# Tuning a nanobody against a PemK/MazF toxin

The target is a PemK/MazF family toxin from a type II toxin-antitoxin system.

Target sequence: MKGKIVLVPFPFTDLTAAKLRPALVIYEGEKDVVLAFLSSKVPSELSDADVLVTKNHTEAGLKVDSVIKLDKIATVLKDLIVGELGELDEELRSKVNRKLKKMLEM

Starting nanobody sequence: QLQLVESGGGLVQAGGSLRLSCTASGSAKIEGWFRQGPGKEREFVASINVRSGRVYYVDSVKGRFTISRDNAKNTLYLQMNSLKSEDTAVYYCAALSLDNNGFRLHWGKGTRVTVSS

The site centres on the target's I81 to E84 loop and the following strand, L85 to E87. The target also offers hydrophobic L7 and L20 on strands, and K63 and V64 on another loop.

Numbering runs sequentially along each chain, without an antibody scheme, and the nanobody's binding loops are called CDR1, CDR2 and CDR3. Every structure and binding outcome here is computed, and none is measured.

## Design 1: Y56L, D99L, G102Q

Where does this variant stand against the starting design in predicted binding?

Result: Behind it.

The binder's Y56, beside CDR2, lies against target I81, V82 and G83, while its CDR3 residues D99 and G102 only graze the toxin. Losing the aromatic ring may hurt, but the variant cannot be placed reliably and no substitution can be singled out.

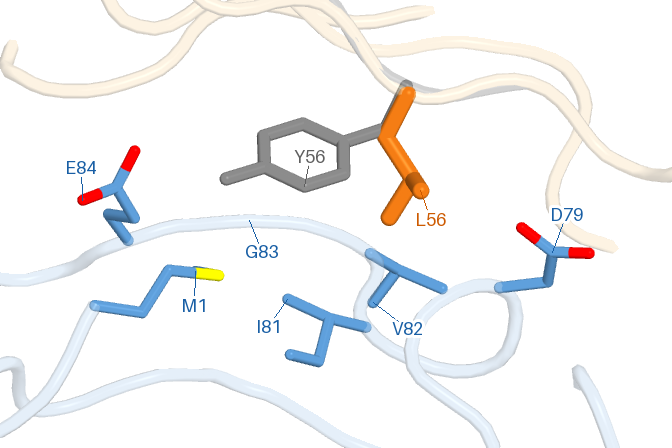
Y56L overlaid on the earlier pose, with the old side chain gray, the new one orange and target residues, including I81, V82 and G83, blue. These views use one predicted model apiece and draw its polar contacts as dashes; only those that persist from model to model count as bonds in the text.

## Design 2: D99A

Is predicted binding better after D99A, or not?

Result: No, it is worse.

The binder's D99 only brushes target K63 and V64, yet with alanine no dependable binding arrangement emerges. Aspartate might help shape CDR3, but its contacts alone do not explain the loss.

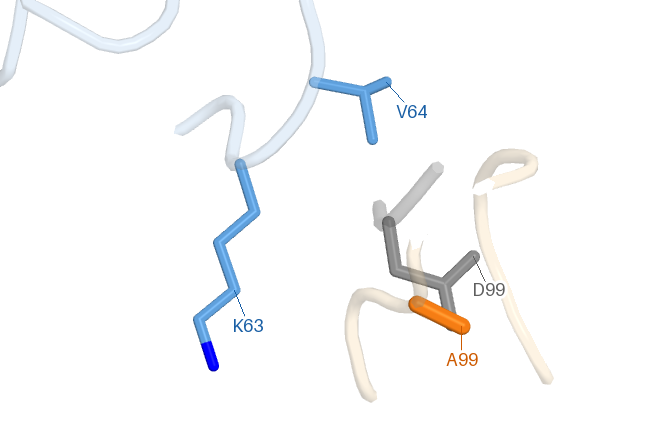
D99A beside target K63 and V64.

## Design 3: S47R, Y56T, L98S

Is predicted binding weaker or stronger after these substitutions?

Result: Weaker.

In the starting binder, S47, just before CDR2, hydrogen bonds to the backbone of target V82, and L98 in CDR3 rests on target L62. Arginine may crowd the first spot, while threonine and serine offer less packing surface. The variant's placement is too uncertain to tell.

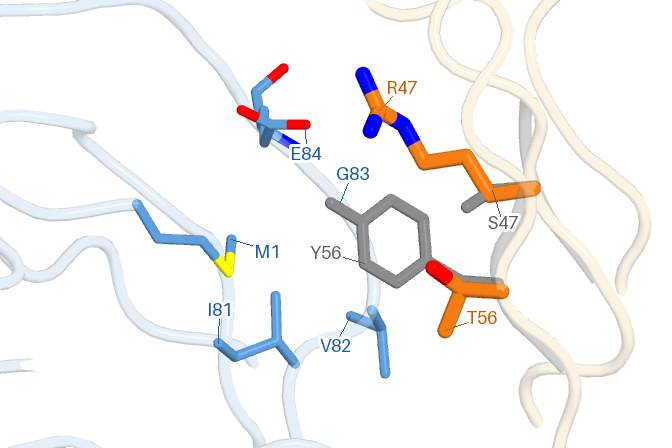
S47R and Y56T overlaid on the earlier pose, near target I81 to E84.

## Design 4: D99E

What does D99E do to predicted affinity?

Result: It lowers it.

Glutamate keeps the negative charge near target K63, but the nanobody finds no convincing position. Since alanine also loses, aspartate's particular geometry may matter more than charge alone.

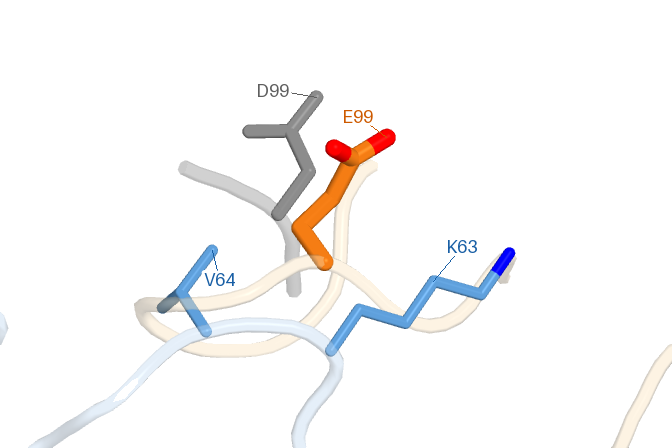
D99E overlaid on the earlier pose, near target K63 and V64.

## Design 5: I30S, R54W, Y56I

Where do these substitutions leave modelled binding relative to the best design so far?

Result: Behind it.

The binder's I30, in CDR1, covers target G83 to L85, and its R54, in CDR2, touches target M1. The variant gives up a hydrophobic side chain, a positive charge and the tyrosine ring together. Without a trustworthy complex, the cause stays open.

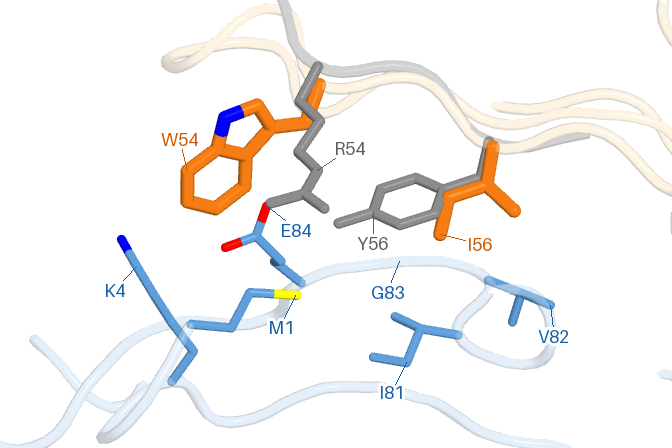
Y56I and R54W overlaid on the earlier pose, near target M1, K4 and I81 to E84.

## Design 6: S47M

Is binding expected to improve with S47M?

Result: No, it worsens.

Methionine cannot reproduce serine's hydrogen bond to the backbone of target V82, and it needs more room. Its own contacts are unresolved, but the loss suggests that a small polar residue suits this spot.

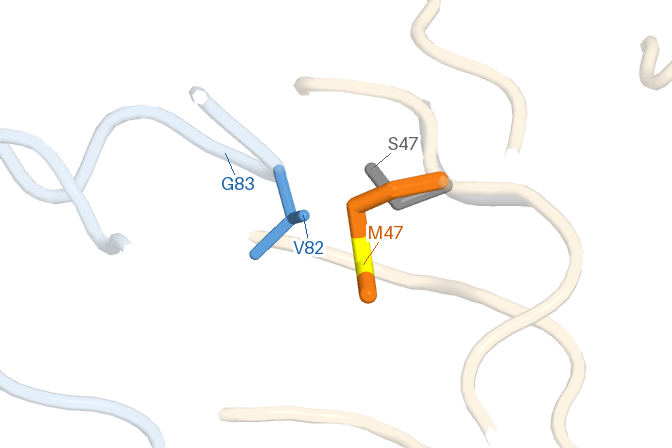
S47M overlaid on the earlier pose, near target V82 and G83.

## Design 7: K29D, G102E, F103W

Is computed affinity lower or higher after these substitutions?

Result: Much higher. This becomes the best design so far, and all three carry forward.

In CDR1, the binder's K29 hardly reaches the toxin, whereas D29 forms a salt bridge with target K63. In CDR3, W103 keeps phenylalanine's contacts with target L7 and L20, and its larger ring also reaches L85. The binder's E102 has no stable partner in this model.

Elsewhere, the binder's R54 settles against target E84 and G86, though near the like-charged K4. The binder's I30 leaves target L85, and its D59 no longer sits near the like-charged target D79. Better charge pairing and hydrophobic coverage plausibly explain the gain, but neither is isolated.

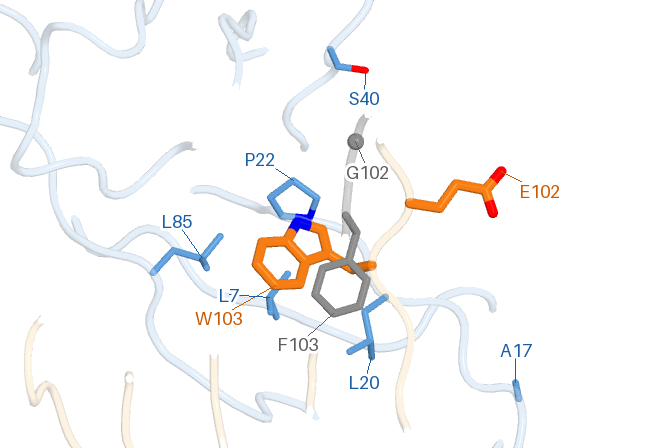
F103W and G102E with target L7, L20, S40 and L85.

## Design 8: I30L

How does I30L affect predicted affinity?

Result: It holds about steady, so I30 stays.

The binder's I30 now touches target G83, while leucine meets target L7 and L85 instead. The two equally sized side chains appear to trade one contact patch for another.

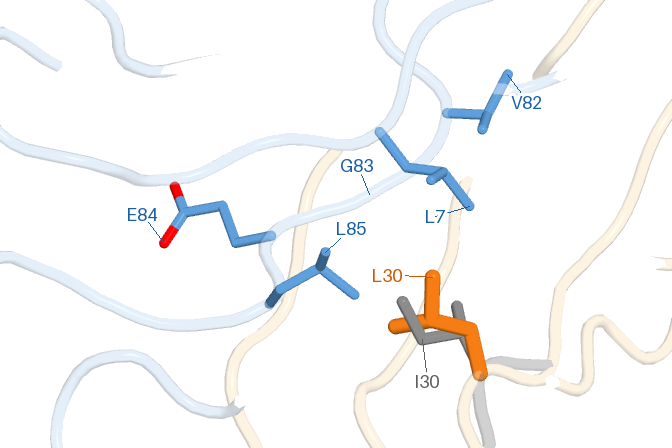
I30L among target L7, G83 and L85.

## Design 9: L105I

Where does L105I stand against the best design so far in predicted binding?

Result: Ahead, and the substitution carries forward.

Near the end of CDR3, the binder's L105 only skims target L15, A18 and L20. Isoleucine sits properly against target L20. Branching closer to the backbone probably puts its hydrophobic bulk where this surface can use it.

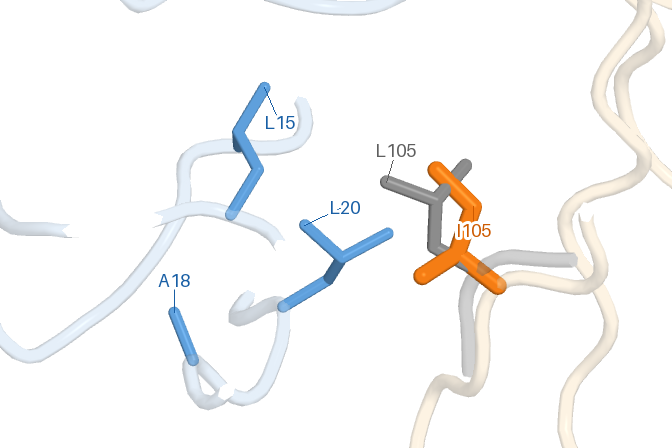
L105I beside target L15, A18 and L20.

## Design 10: R54K, Y56I, L98D

Is modelled binding better after these substitutions, or not?

Result: No better, about the same. None is kept.

The binder's R54 forms salt bridges with target E84 and E87, and lysine keeps only the E84 bridge. Isoleucine at 56 loses tyrosine's hydrogen bond to the backbone of target K78 but lies against G83 and E84. Aspartate at 98 gives up leucine's contacts with target K63 and V64. New packing, of binder L96 on target L7 and binder N101 on target V64, may compensate.

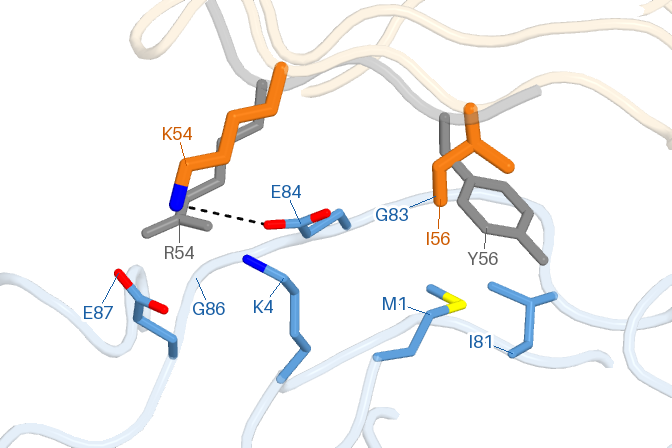
R54K and Y56I with target K4, G83, E84 and E87.

## Design 11: D29Y, L96I, W103M

Does predicted binding fall or rise with these substitutions?

Result: It falls sharply.

Tyrosine at 29 replaces the salt bridge to target K63 with a hydrogen bond to its backbone. In CDR3, isoleucine at 96 trades target V82 for L7. Methionine at 103 still reaches target L7, L20 and L85, and adds a backbone hydrogen bond with L20. Contacts remain plentiful, so the missing charge or broad ring may be the cost.

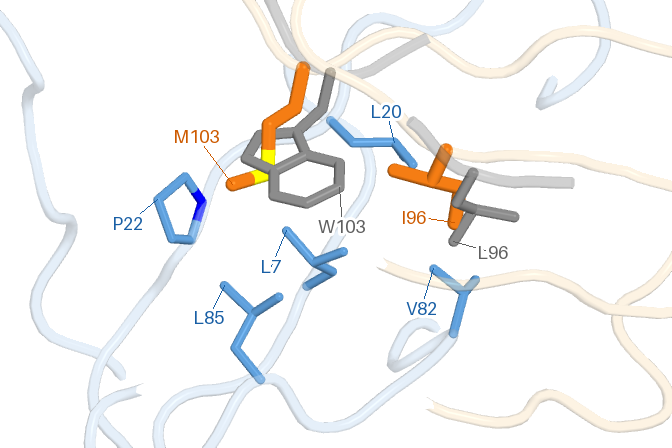
W103M and L96I with target L7, L20, V82 and L85.

## Design 12: D29Q, S47I, Y56F

What do these substitutions do to computed affinity?

Result: They lower it greatly.

Each removes a polar feature: the charge that pairs with target K63, and the hydroxyls that bond to the backbone of target V82 and K78. Those losses could add up, although the variant has no reliable placement to confirm it.

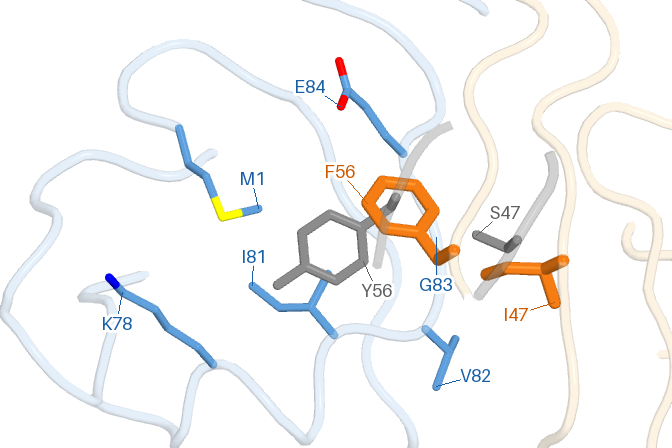
Y56F and S47I near target K78, I81 and V82.

## Design 13: D29E, N49H, W103L

How does this variant compare with the best design so far in predicted binding?

Result: It is far behind.

Glutamate preserves the salt bridge to target K63. In CDR2, histidine touches target L85 but loses the hydrogen bonds that binder N49 makes to the backbone of target E84 and L85. Leucine at 103 no longer reaches target L85. Keeping the charge pair is apparently not enough.

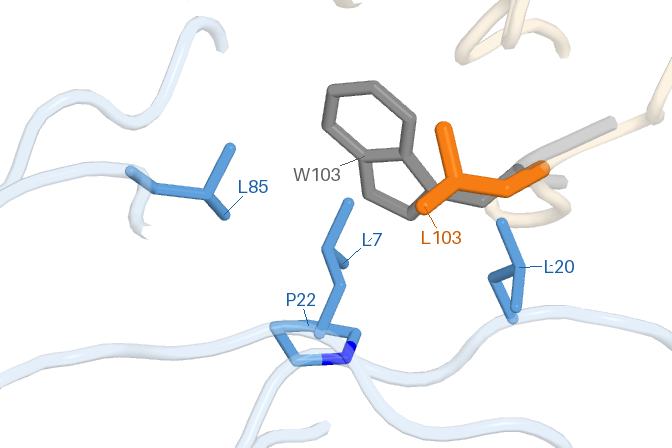
W103L with target L7, L20, P22 and L85.

## Design 14: N49D

Does N49D improve predicted binding?

Result: No, it makes it worse.

Asparagine's amide can donate hydrogen bonds to the backbone of target E84 and L85. Aspartate is similar in size but lacks that donor, and it makes no lasting contact. Its negative charge may also be unwelcome beside target E84.

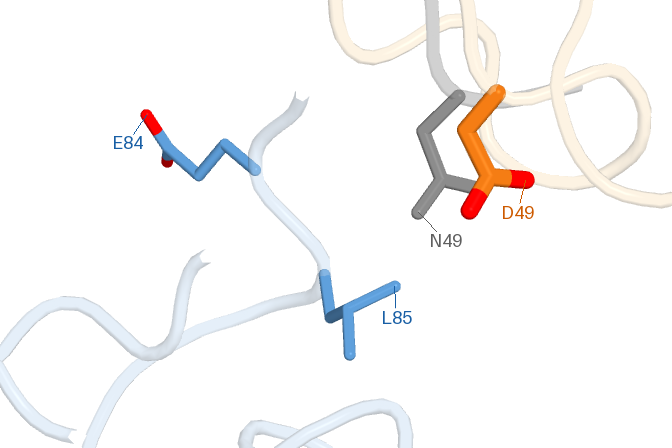
N49D beside target E84 and L85.

## Design 15: I30F, V55T, R104T

Is expected affinity lower or higher after these substitutions?

Result: Lower.

Phenylalanine spreads beyond target G83 onto L7, E84 and L85, while neither threonine engages the toxin. Meanwhile, binder N49 loses its bond to target E84, and binder R54 its packing against target E87. The bulky ring may disturb these neighbours, though it is not tested alone.

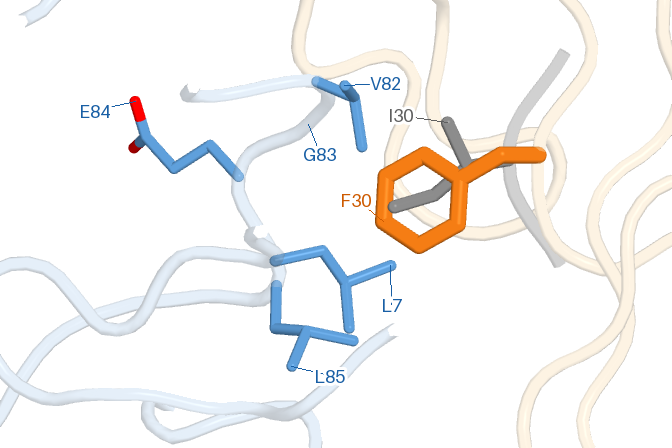
I30F with target L7 and V82 to L85.

## Design 16: Y56D, L96S, N101A

What happens to modelled affinity with these substitutions?

Result: It drops.

Aspartate replaces the tyrosine ring with a negative charge near target E84, which probably repels it. Serine at 96 largely loses leucine's hold on target L20 and V82, while binder position 101 remains peripheral. The binder's F44 and S47 also lose their contacts with target V82, suggesting wider loosening.

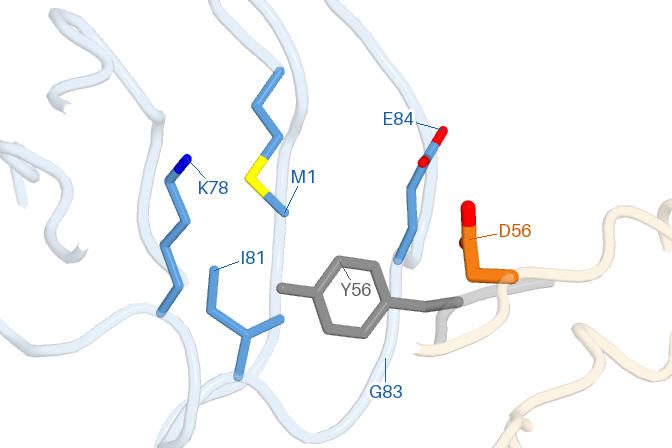
Y56D near target K78, I81 and E84.

## Design 17: L96I

Where does L96I alone stand in predicted binding?

Result: Level with the best design so far, so L96 stays.

Isoleucine keeps target L20 but loses V82, while the binder's E102 gains packing against target K19. This even trade suggests that the large loss in design 11 depends on its other substitutions.

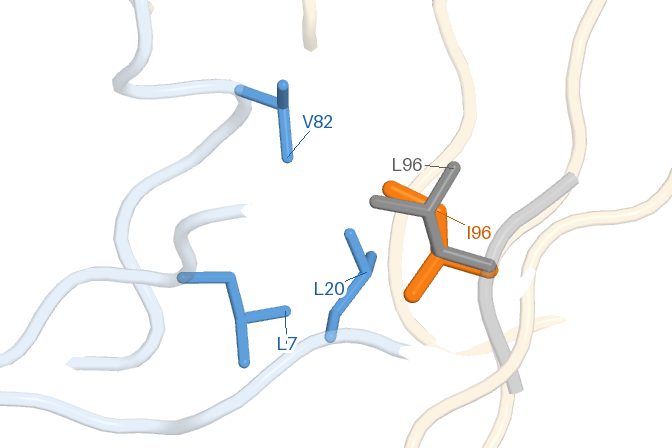
L96I with target L7, L20 and V82.

## Design 18: V55T

Is computed binding better after V55T alone?

Result: No, it is essentially unchanged, and V55 stays.

At this CDR2 position, valine and threonine both merely graze target E84. That points toward I30F, R104T or the combination as the problem in design 15.

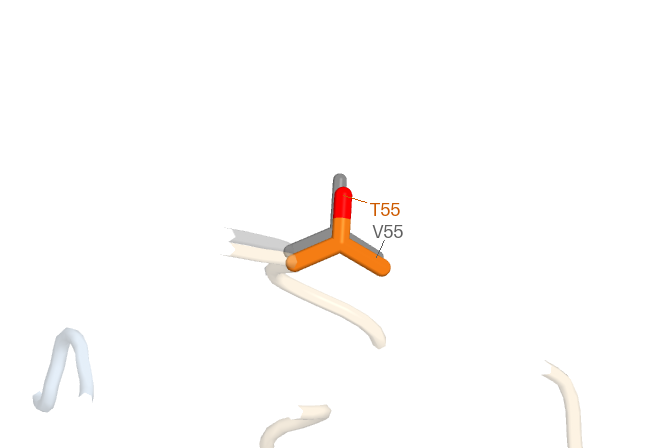
V55T, with no target residue close enough to be drawn.

## The best design

Design 9 is the overall best. It carries K29D, G102E, F103W and L105I, and is predicted to bind far better than the start, with a confidently modelled interface.

Final sequence: QLQLVESGGGLVQAGGSLRLSCTASGSADIEGWFRQGPGKEREFVASINVRSGRVYYVDSVKGRFTISRDNAKNTLYLQMNSLKSEDTAVYYCAALSLDNNEWRIHWGKGTRVTVSS

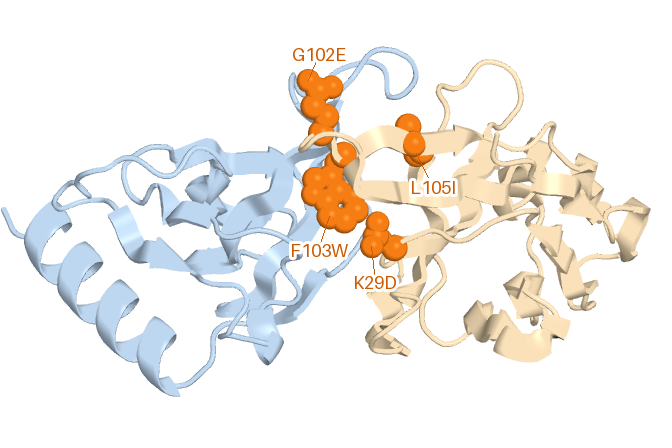
The final complex, with the target pale blue, the binder pale orange and side chains that differ from the start as orange spheres.

## What this target wants from a binder

The predictions favor hydrophobic cover over target L7, L20 and L85. The binder's broad W103 ring spans all three, supported on target L20 by isoleucine at binder position 105 and leucine or isoleucine at 96. The binder's framework residues F34 and F44 add packing against target V82.

They also favor compact hydrogen bond donors facing the target's backbone: binder S47 for target V82, and binder N49 for target E84 and L85. Around these, binder D29 pairs with target K63, binder R54 with target E84 and E87, and, in the final model, binder E102 with target K19. None of these salt bridges is tested alone.

The predictions argue against bulk at binder position 47, an acid at 49, and replacing D99 with alanine or glutamate. With less certainty, because the substitutions come in groups, they also disfavor losing the binder's negative charge at 29, shrinking W103, adding a ring at 30, or placing an acid at 56.